Researcher: A phenylalanine on a strand near the N terminus marks one end of an otherwise largely helical site. The target is a toxin from Cyanobacteriota, and the binder is a nanobody, numbered sequentially rather than by an antibody scheme.

Target: MTAQFRLTEPAIQDIEQIADYIARQSGLDRADRFLNKLDAKFAKIAQFPNLGRQRDEILPGLRSLPMDNYLILYMVIGQDVEIFRVVSGYRDLSVLFTDADD

Starting binder: QVQLQESGGGLVQAGGSLRLSCAASGRTFLARKVGWFRQAPGKEREFVATVNLVTGTIVYADFVKGRFTLSRDNAKNMVYLQMNSLKPEDTAVYYCGASITTYNPRSAERYHYWGQGTQVTVSS

In silico complex, binder last:
Amino acid sequence: MTAQFRLTEPAIQDIEQIADYIARQSGLDRADRFLNKLDAKFAKIAQFPNLGRQRDEILPGLRSLPMDNYLILYMVIGQDVEIFRVVSGYRDLSVLFTDADD
Amino acid sequence: QVQLQESGGGLVQAGGSLRLSCAASGRTFLARKVGWFRQAPGKEREFVATVNLVTGTIVYADFVKGRFTLSRDNAKNMVYLQMNSLKPEDTAVYYCGASITTYNPRSAERYHYWGQGTQVTVSS
């Protein structure tokens, strides 16, 4: 791995909540597969930090990468990647950061 | 959401052995790696050993040099650290940590859930 990534506390909470939801609705095997796929995507983002779409219209420096019905929201900070959120891809992303812009 | 509890620490003479246990409870399916770290007073947590729960791969710190063995019992949600040939410099609080990712397993800041620690003291 040439770059490192780290998860913010909100990103960890997002992942926990999504995995709990999947486990309840579709079983632990499906939740396990979701977590493994997500882990692989994080590793891919660390290897290729510019892989995600630029989303400067939402927050300067933000990038997004889709995975299933979800979006991984991250920034490149120095030589590292910071995973800020993992959210449903059907959400209006502009509202996730509206309070922070005020 | 993953709760960890260490046990098995204590006082032992140099050359002796201890077996540490890490019991996981709560939402244990979240964990992708489980690692052992240790911390002596005034020092940062030092990596000891870790297991990737997805692949089964185990990695040890260089100072271990075959003295410690990590094993697991998935049915009981347990990870063990068998420590043999203990030295006074192994004296520390030993922590187990778990993470929602497998990435960068030697680094303590990549672990999100922590136990309270168990004291290991090795006397001359």

Modeller: Every structure here, and every gain, loss or lack of change in binding, is computed rather than measured. At the start, the binder's CDR1 lies against the target's helices, while CDR3 spans helices and strand. Each step is compared with the working design, meaning the best so far.

Researcher: T101K changes a CDR3 threonine that rests against target F5 and F42. What is the expected effect on binding?

Modeller: It is likely much impaired, so T101 stays. The variant has no reliable bound arrangement, probably because a long, charged side chain fits poorly between aromatic rings.

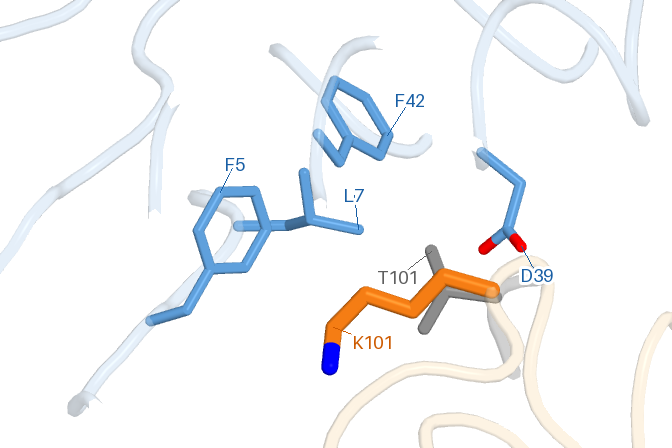
T101K near target F5, L7, D39 and F42, with the old side chain gray, the new one orange and target residues blue. Dashes in these pictures mark polar contacts in a single prediction; only those that persist from model to model count as bonds in the text.

Researcher: In CDR3, R110 hydrogen-bonds to the backbone of target F5 and sits near target R6. Does R110Q improve binding, or is it a liability?

Modeller: It improves predicted binding and joins the working design. Glutamine keeps the backbone bond without placing a positive charge beside R6, so the gain plausibly comes from relieving repulsion.

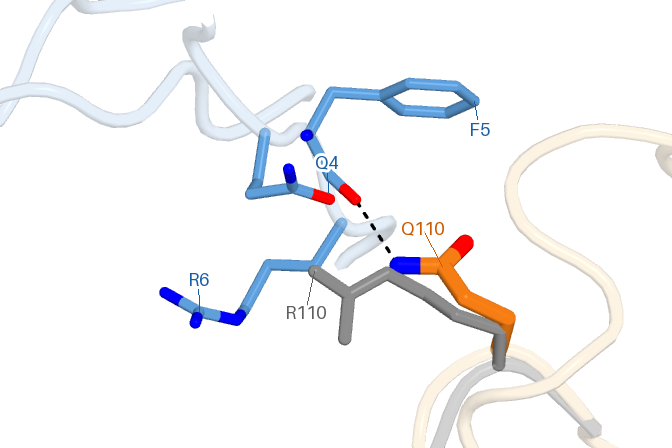
R110Q with target Q4, F5 and R6.

Researcher: H112A shortens a CDR3 residue that leans on target I12. Before I order it, does it hurt binding?

Modeller: Yes, modelled binding suffers, and H112 is kept. Alanine hardly reaches I12, and binder F29 loses contact with target A23. The ring seems to cover nonpolar surface that a methyl group cannot.

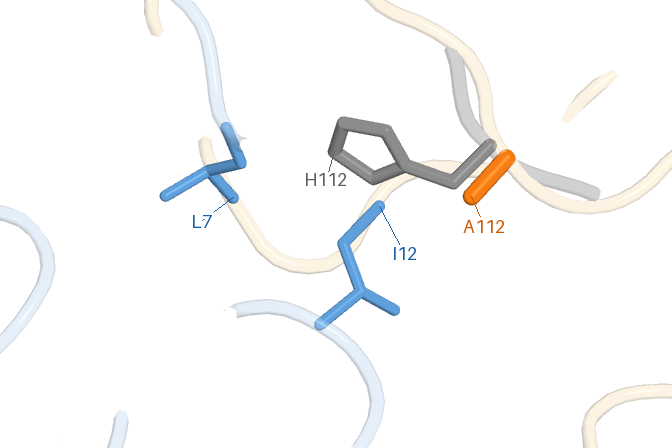
H112A with target L7 and I12.

Researcher: Binder R32, in CDR1, forms a salt bridge with target D32, hydrogen-bonds to its backbone and to target N36, and touches target L35. How does R32P compare with the working design?

Modeller: It is predicted to bind far more weakly, so arginine remains. Proline makes no lasting target contact. It offers neither a charge nor a hydrogen-bond donor, and may also distort the loop.

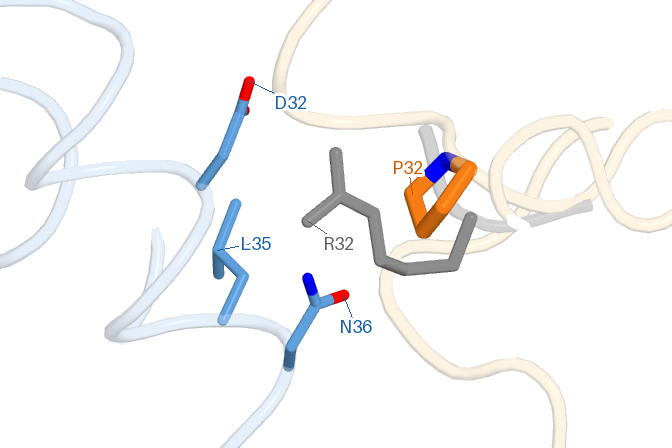
R32P with target D32, L35 and N36.

Researcher: R27S+T101P+T102N alters CDR1 and CDR3. On the target, R27 pairs with D20, T101 touches F5 and F42, and T102 lies against D39, bonding through both backbone and side chain. Is binding better or worse?

Modeller: Far worse in the prediction, and none is kept. S27 only grazes target D20, P101 grazes L7 and D39, and N102 has no stable contact. Binder R32 also loses its bond to the target backbone, and I100 its contact with target I12. Proline may reshape CDR3, but the mutations' effects cannot be separated.

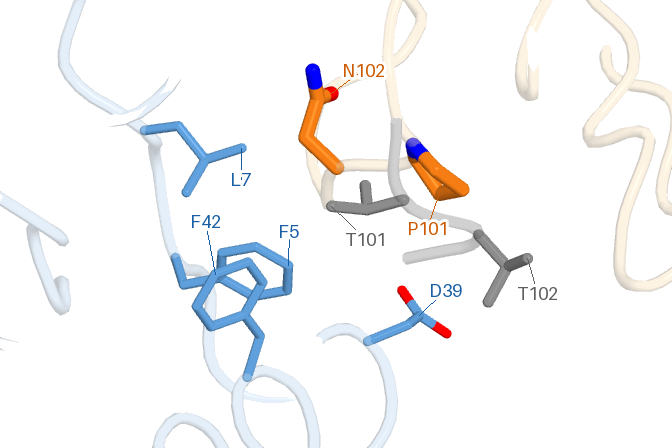
T101P+T102N with target F5, L7, D39 and F42.

Researcher: I100, in CDR3, sits against target L7, I12 and I15. What should I expect from I100L?

Modeller: Binding is likely improved, and the mutation is carried forward. Leucine touches the same residues, while binder L30 gains contact with target L35. Moving the branch point away from the backbone may fit this hydrophobic patch better.

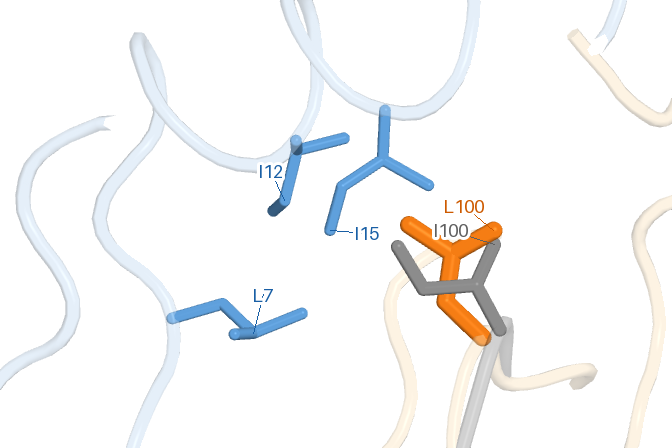
I100L with target L7, I12 and I15.

Researcher: L100K puts lysine where that leucine meets target L7, I12 and I15. Is it an improvement or a liability?

Modeller: A large predicted liability, so leucine stays. Lysine still touches I12 and forms a salt bridge with target E16, but leaves L7 and I15. Binder L30 and Y113 also lose their packing against target L35 and E16, respectively. The ion pair apparently cannot repay the lost hydrophobic contact.

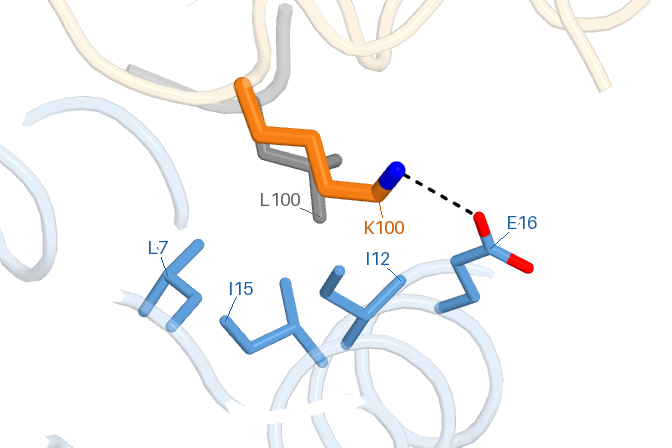
L100K with target L7, I12, I15 and E16.

Researcher: In CDR3, Y103 bonds to the backbone of target A3 and touches target F5 and A46. Does Y103E hurt binding?

Modeller: No, it is computed to be essentially neutral, and the working design keeps tyrosine. Glutamate contacts target F5 and A43. Binder N104 gains a bond to the F5 backbone, while binder L30 leaves target L35, so gains and losses may cancel.

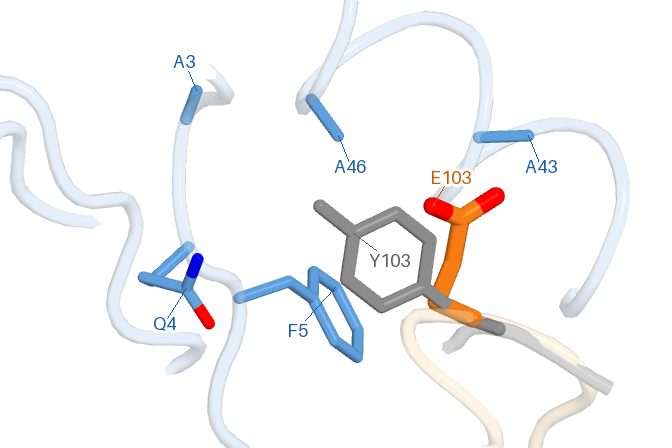
Y103E with target A3, Q4, F5, A43 and A46.

Researcher: L100R replaces the CDR3 leucine on target L7, I12 and I15 with arginine. How does this variant bind?

Modeller: Much more weakly, by prediction, so L100 is retained. No dependable placement emerges. As with lysine, the likely problem is a charge on a hydrophobic patch.

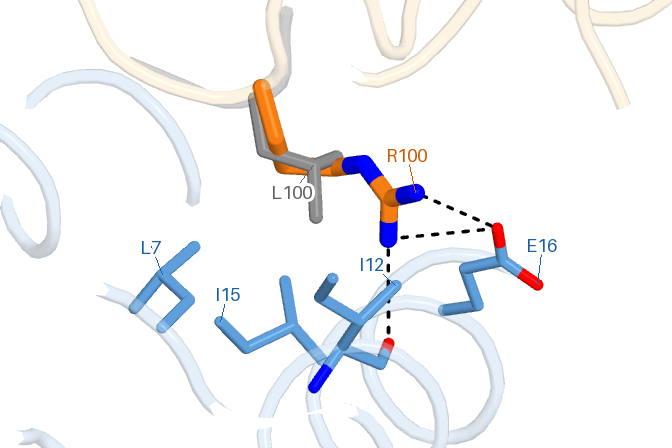
L100R with target L7, I12, I15 and E16.

Researcher: Consider R27N+L53G+V54I. In CDR1, R27 makes a salt bridge with target D20. In CDR2, L53 has no consistent contact and V54 touches target N36. Does the variant bind better or worse?

Modeller: Better, as modelled, and all three enter the working design. N27 scarcely meets target D20, G53 stays out of contact, and I54 reaches target D39 as well as N36. Binder R32 loses its bond to the target backbone. The D20 salt bridge looks dispensable here, but no single mutation can take the credit.

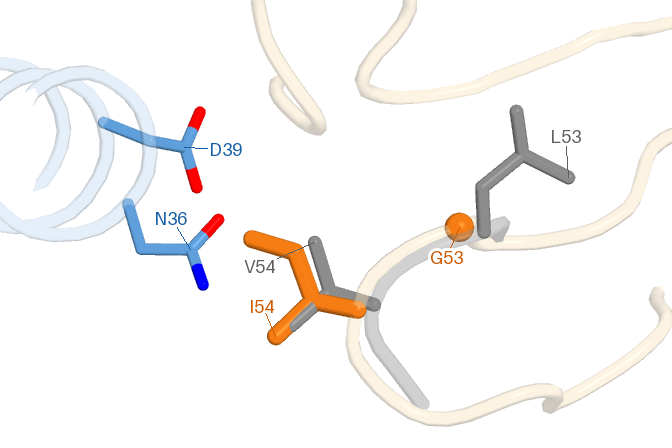
L53G+V54I with target N36 and D39.

Researcher: In CDR1, L30 touches target E16 and L35. In CDR3, L100 covers target L7, I12 and I15, and T101 meets L7 and F42. What is expected of L30I+L100I+T101P?

Modeller: Binding is likely severely impaired, and the set is dropped. There is no trustworthy complex to read contacts from. L100I undoes an earlier gain and proline may strain CDR3, though their shares are unknown.

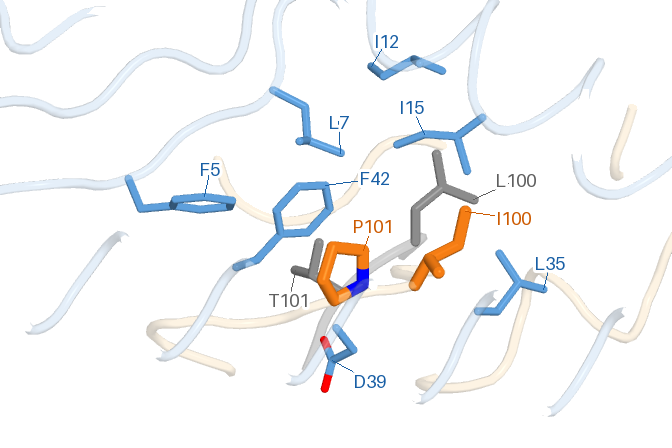
L100I+T101P, with the variant laid onto the earlier design's pose, beside target F5, L7, I12, I15, L35, D39 and F42.

Researcher: T102, in CDR3, nestles against target D39 with backbone and side-chain hydrogen bonds. Does T102Y help, or is it a liability?

Modeller: It is a predicted liability, so threonine stays. Tyrosine keeps the packing and backbone bond, but its side chain bonds to target N36 instead. Binder Y103 and N104 gain contacts with target Q4, while I54 loses target N36 and D39, and L30 loses target L35. The bulky ring probably shifts the neighbouring loops.

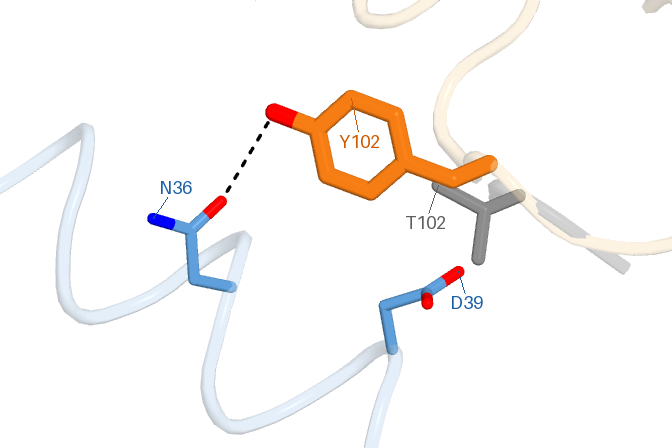
T102Y with target N36 and D39.

Researcher: L30I+T102H+Y103N changes the CDR1 contact with target E16 and L35, and the CDR3 contacts with target D39, F5 and A46. Before it goes on an order, does binding suffer?

Modeller: Yes, heavily in the prediction, and nothing is adopted. I30 keeps only target L35, H102 preserves the D39 interactions, and N103 trades A46 for a bond to the F5 backbone. Binder N104 gains target Q4, and I54 loses D39. These modest shifts do not readily explain so large a drop.

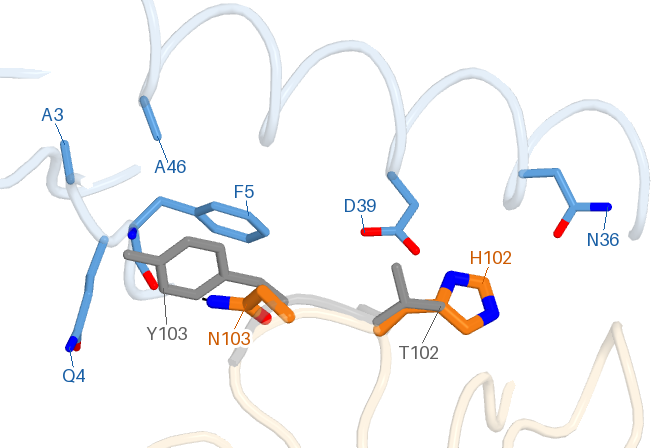
T102H+Y103N with target A3, Q4, F5, N36, D39 and A46.

Researcher: Binder R32 engages target D32, L35 and N36, T102 holds target D39, and Y113, in CDR3, lies against target E16 and hydrogen-bonds to it. How does R32K+T102I+Y113R compare with the working design?

Modeller: Its computed binding is far weaker, so it is set aside. K32 keeps arginine's contacts, I102 retains only the backbone bond, and R113 forms salt bridges with target E9 and E16. Nearby packing rearranges, with binder L100 leaving target L7 for E16. The lost hydroxyl and ring may outweigh the new ion pairs, though neither is isolated here.

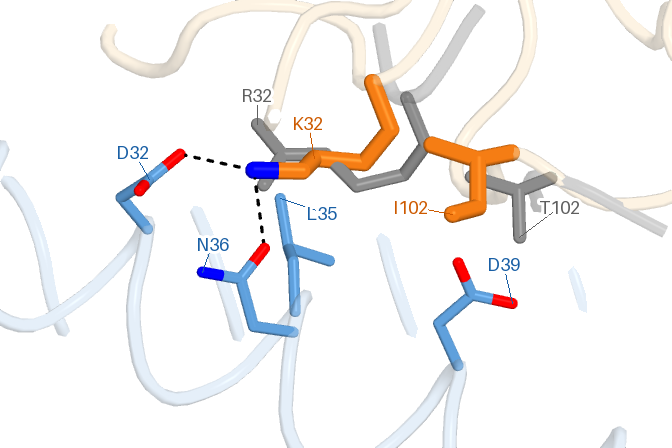
R32K+T102I with target D32, L35, N36 and D39.

Researcher: L30F enlarges the CDR1 leucine that touches target E16 and L35. Would that bind better or worse?

Modeller: Neither, as predicted binding is about the same, and leucine remains. Phenylalanine keeps target E16 and exchanges L35 for A19, apparently an even trade.

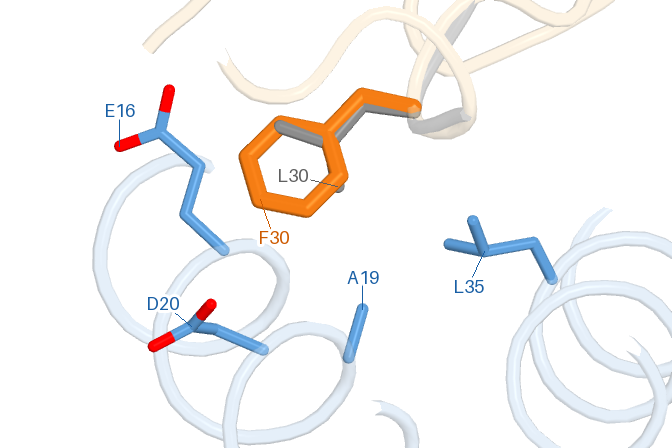
L30F with target E16, A19, D20 and L35.

Researcher: T102N by itself replaces the CDR3 threonine that touches and hydrogen-bonds to target D39. What is the expected outcome?

Modeller: Binding is likely impaired, so T102 is kept. Only the backbone bond survives, and binder I54 also loses D39. Polarity alone seems insufficient, perhaps because threonine holds its hydroxyl at just the distance this carboxylate needs.

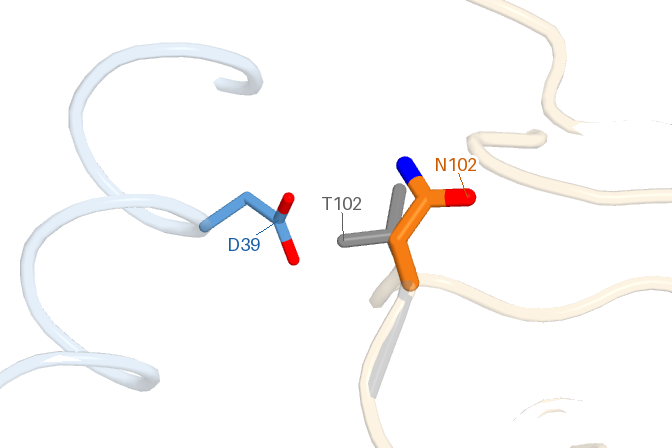
T102N with target D39.

Researcher: In CDR1, F29 sits among target A19, A23, L28, A31 and L35, while binder T102 and Y113 bond to target D39 and E16. Is F29H+T102S+Y113R a benefit or a liability?

Modeller: A major liability as modelled, leaving the working design unchanged. H29 touches only target L28, S102 keeps the D39 bonds without the packing, and R113 pairs with target E9 and E16. Among other shifts, binder L30 and I54 lose contacts. Polar histidine plausibly suits the nonpolar pocket poorly, but the other mutations may contribute.

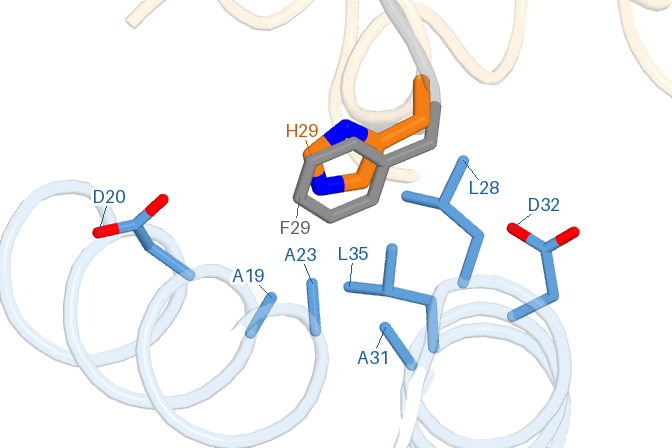
F29H with target A19, D20, A23, L28, A31, D32 and L35.

Researcher: I54, in CDR2, rests on target N36 and D39. Does I54T hurt binding?

Modeller: No, the prediction is essentially neutral, and isoleucine stays. Threonine replaces the packing with a hydrogen bond to N36, which may be fair compensation on this polar surface.

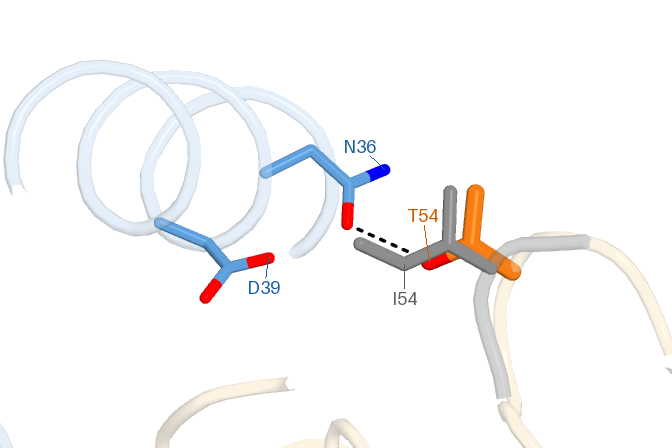
I54T with target N36 and D39.

Researcher: F29I+Y103T+Y113R replaces the binder rings that meet, in turn, the target's alanine and leucine pocket, its F5 and A46, and its E16. How does this variant compare?

Modeller: It is expected to bind far more weakly and is not kept. I29 reaches only target L28, T103 only F5, and R113 forms a salt bridge with E16. Lost aromatic packing is a reasonable explanation, though it cannot be assigned to one position.

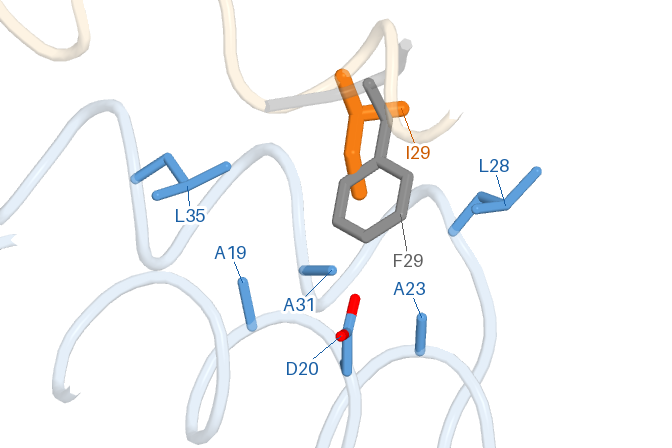
F29I with target A19, D20, A23, L28, A31 and L35.

Researcher: Which design comes out best overall?

Modeller: The one carrying R27N+L53G+V54I+I100L+R110Q. It is predicted to bind far better than the start, with a confidently modelled interface.

Its sequence: QVQLQESGGGLVQAGGSLRLSCAASGNTFLARKVGWFRQAPGKEREFVATVNGITGTIVYADFVKGRFTLSRDNAKNMVYLQMNSLKPEDTAVYYCGASLTTYNPRSAEQYHYWGQGTQVTVSS

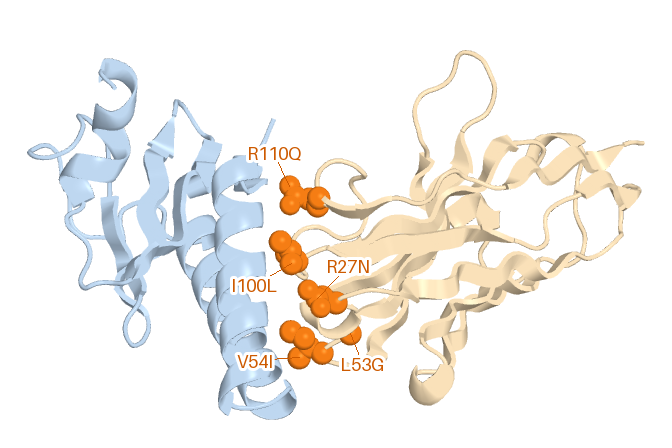
The final complex, with the target pale blue, the binder pale orange and side chains that differ from the start as orange spheres.

Researcher: What does this target want from a binder?

Modeller: The predictions favor close hydrophobic packing bordered by well-placed hydrogen bonds. In CDR3, that means leucine at 100 on target L7, I12 and I15, compact threonine at 101 against target L7 and F42, and threonine at 102 bonding to target D39. Neutral glutamine at 110 suits the strand beside target R6, and histidine at 112 covers target L7 and I12.

In CDR1, they favor keeping R32 against target D32, L35 and N36. Binder F29 in its nonpolar pocket and Y113 on target E16 also look worth preserving, although that evidence comes only from combined mutations. Binder positions 30, 54 and 103 each tolerate a substitution.

The things to avoid are positive charge at binder positions 100, 101 and 110, proline at 32 and possibly 101, trimming 112 to alanine, and giving up the side-chain bond from 102 to target D39. Nor do the predictions favor trading packing for a salt bridge to target E16, since every variant that makes one fares far worse.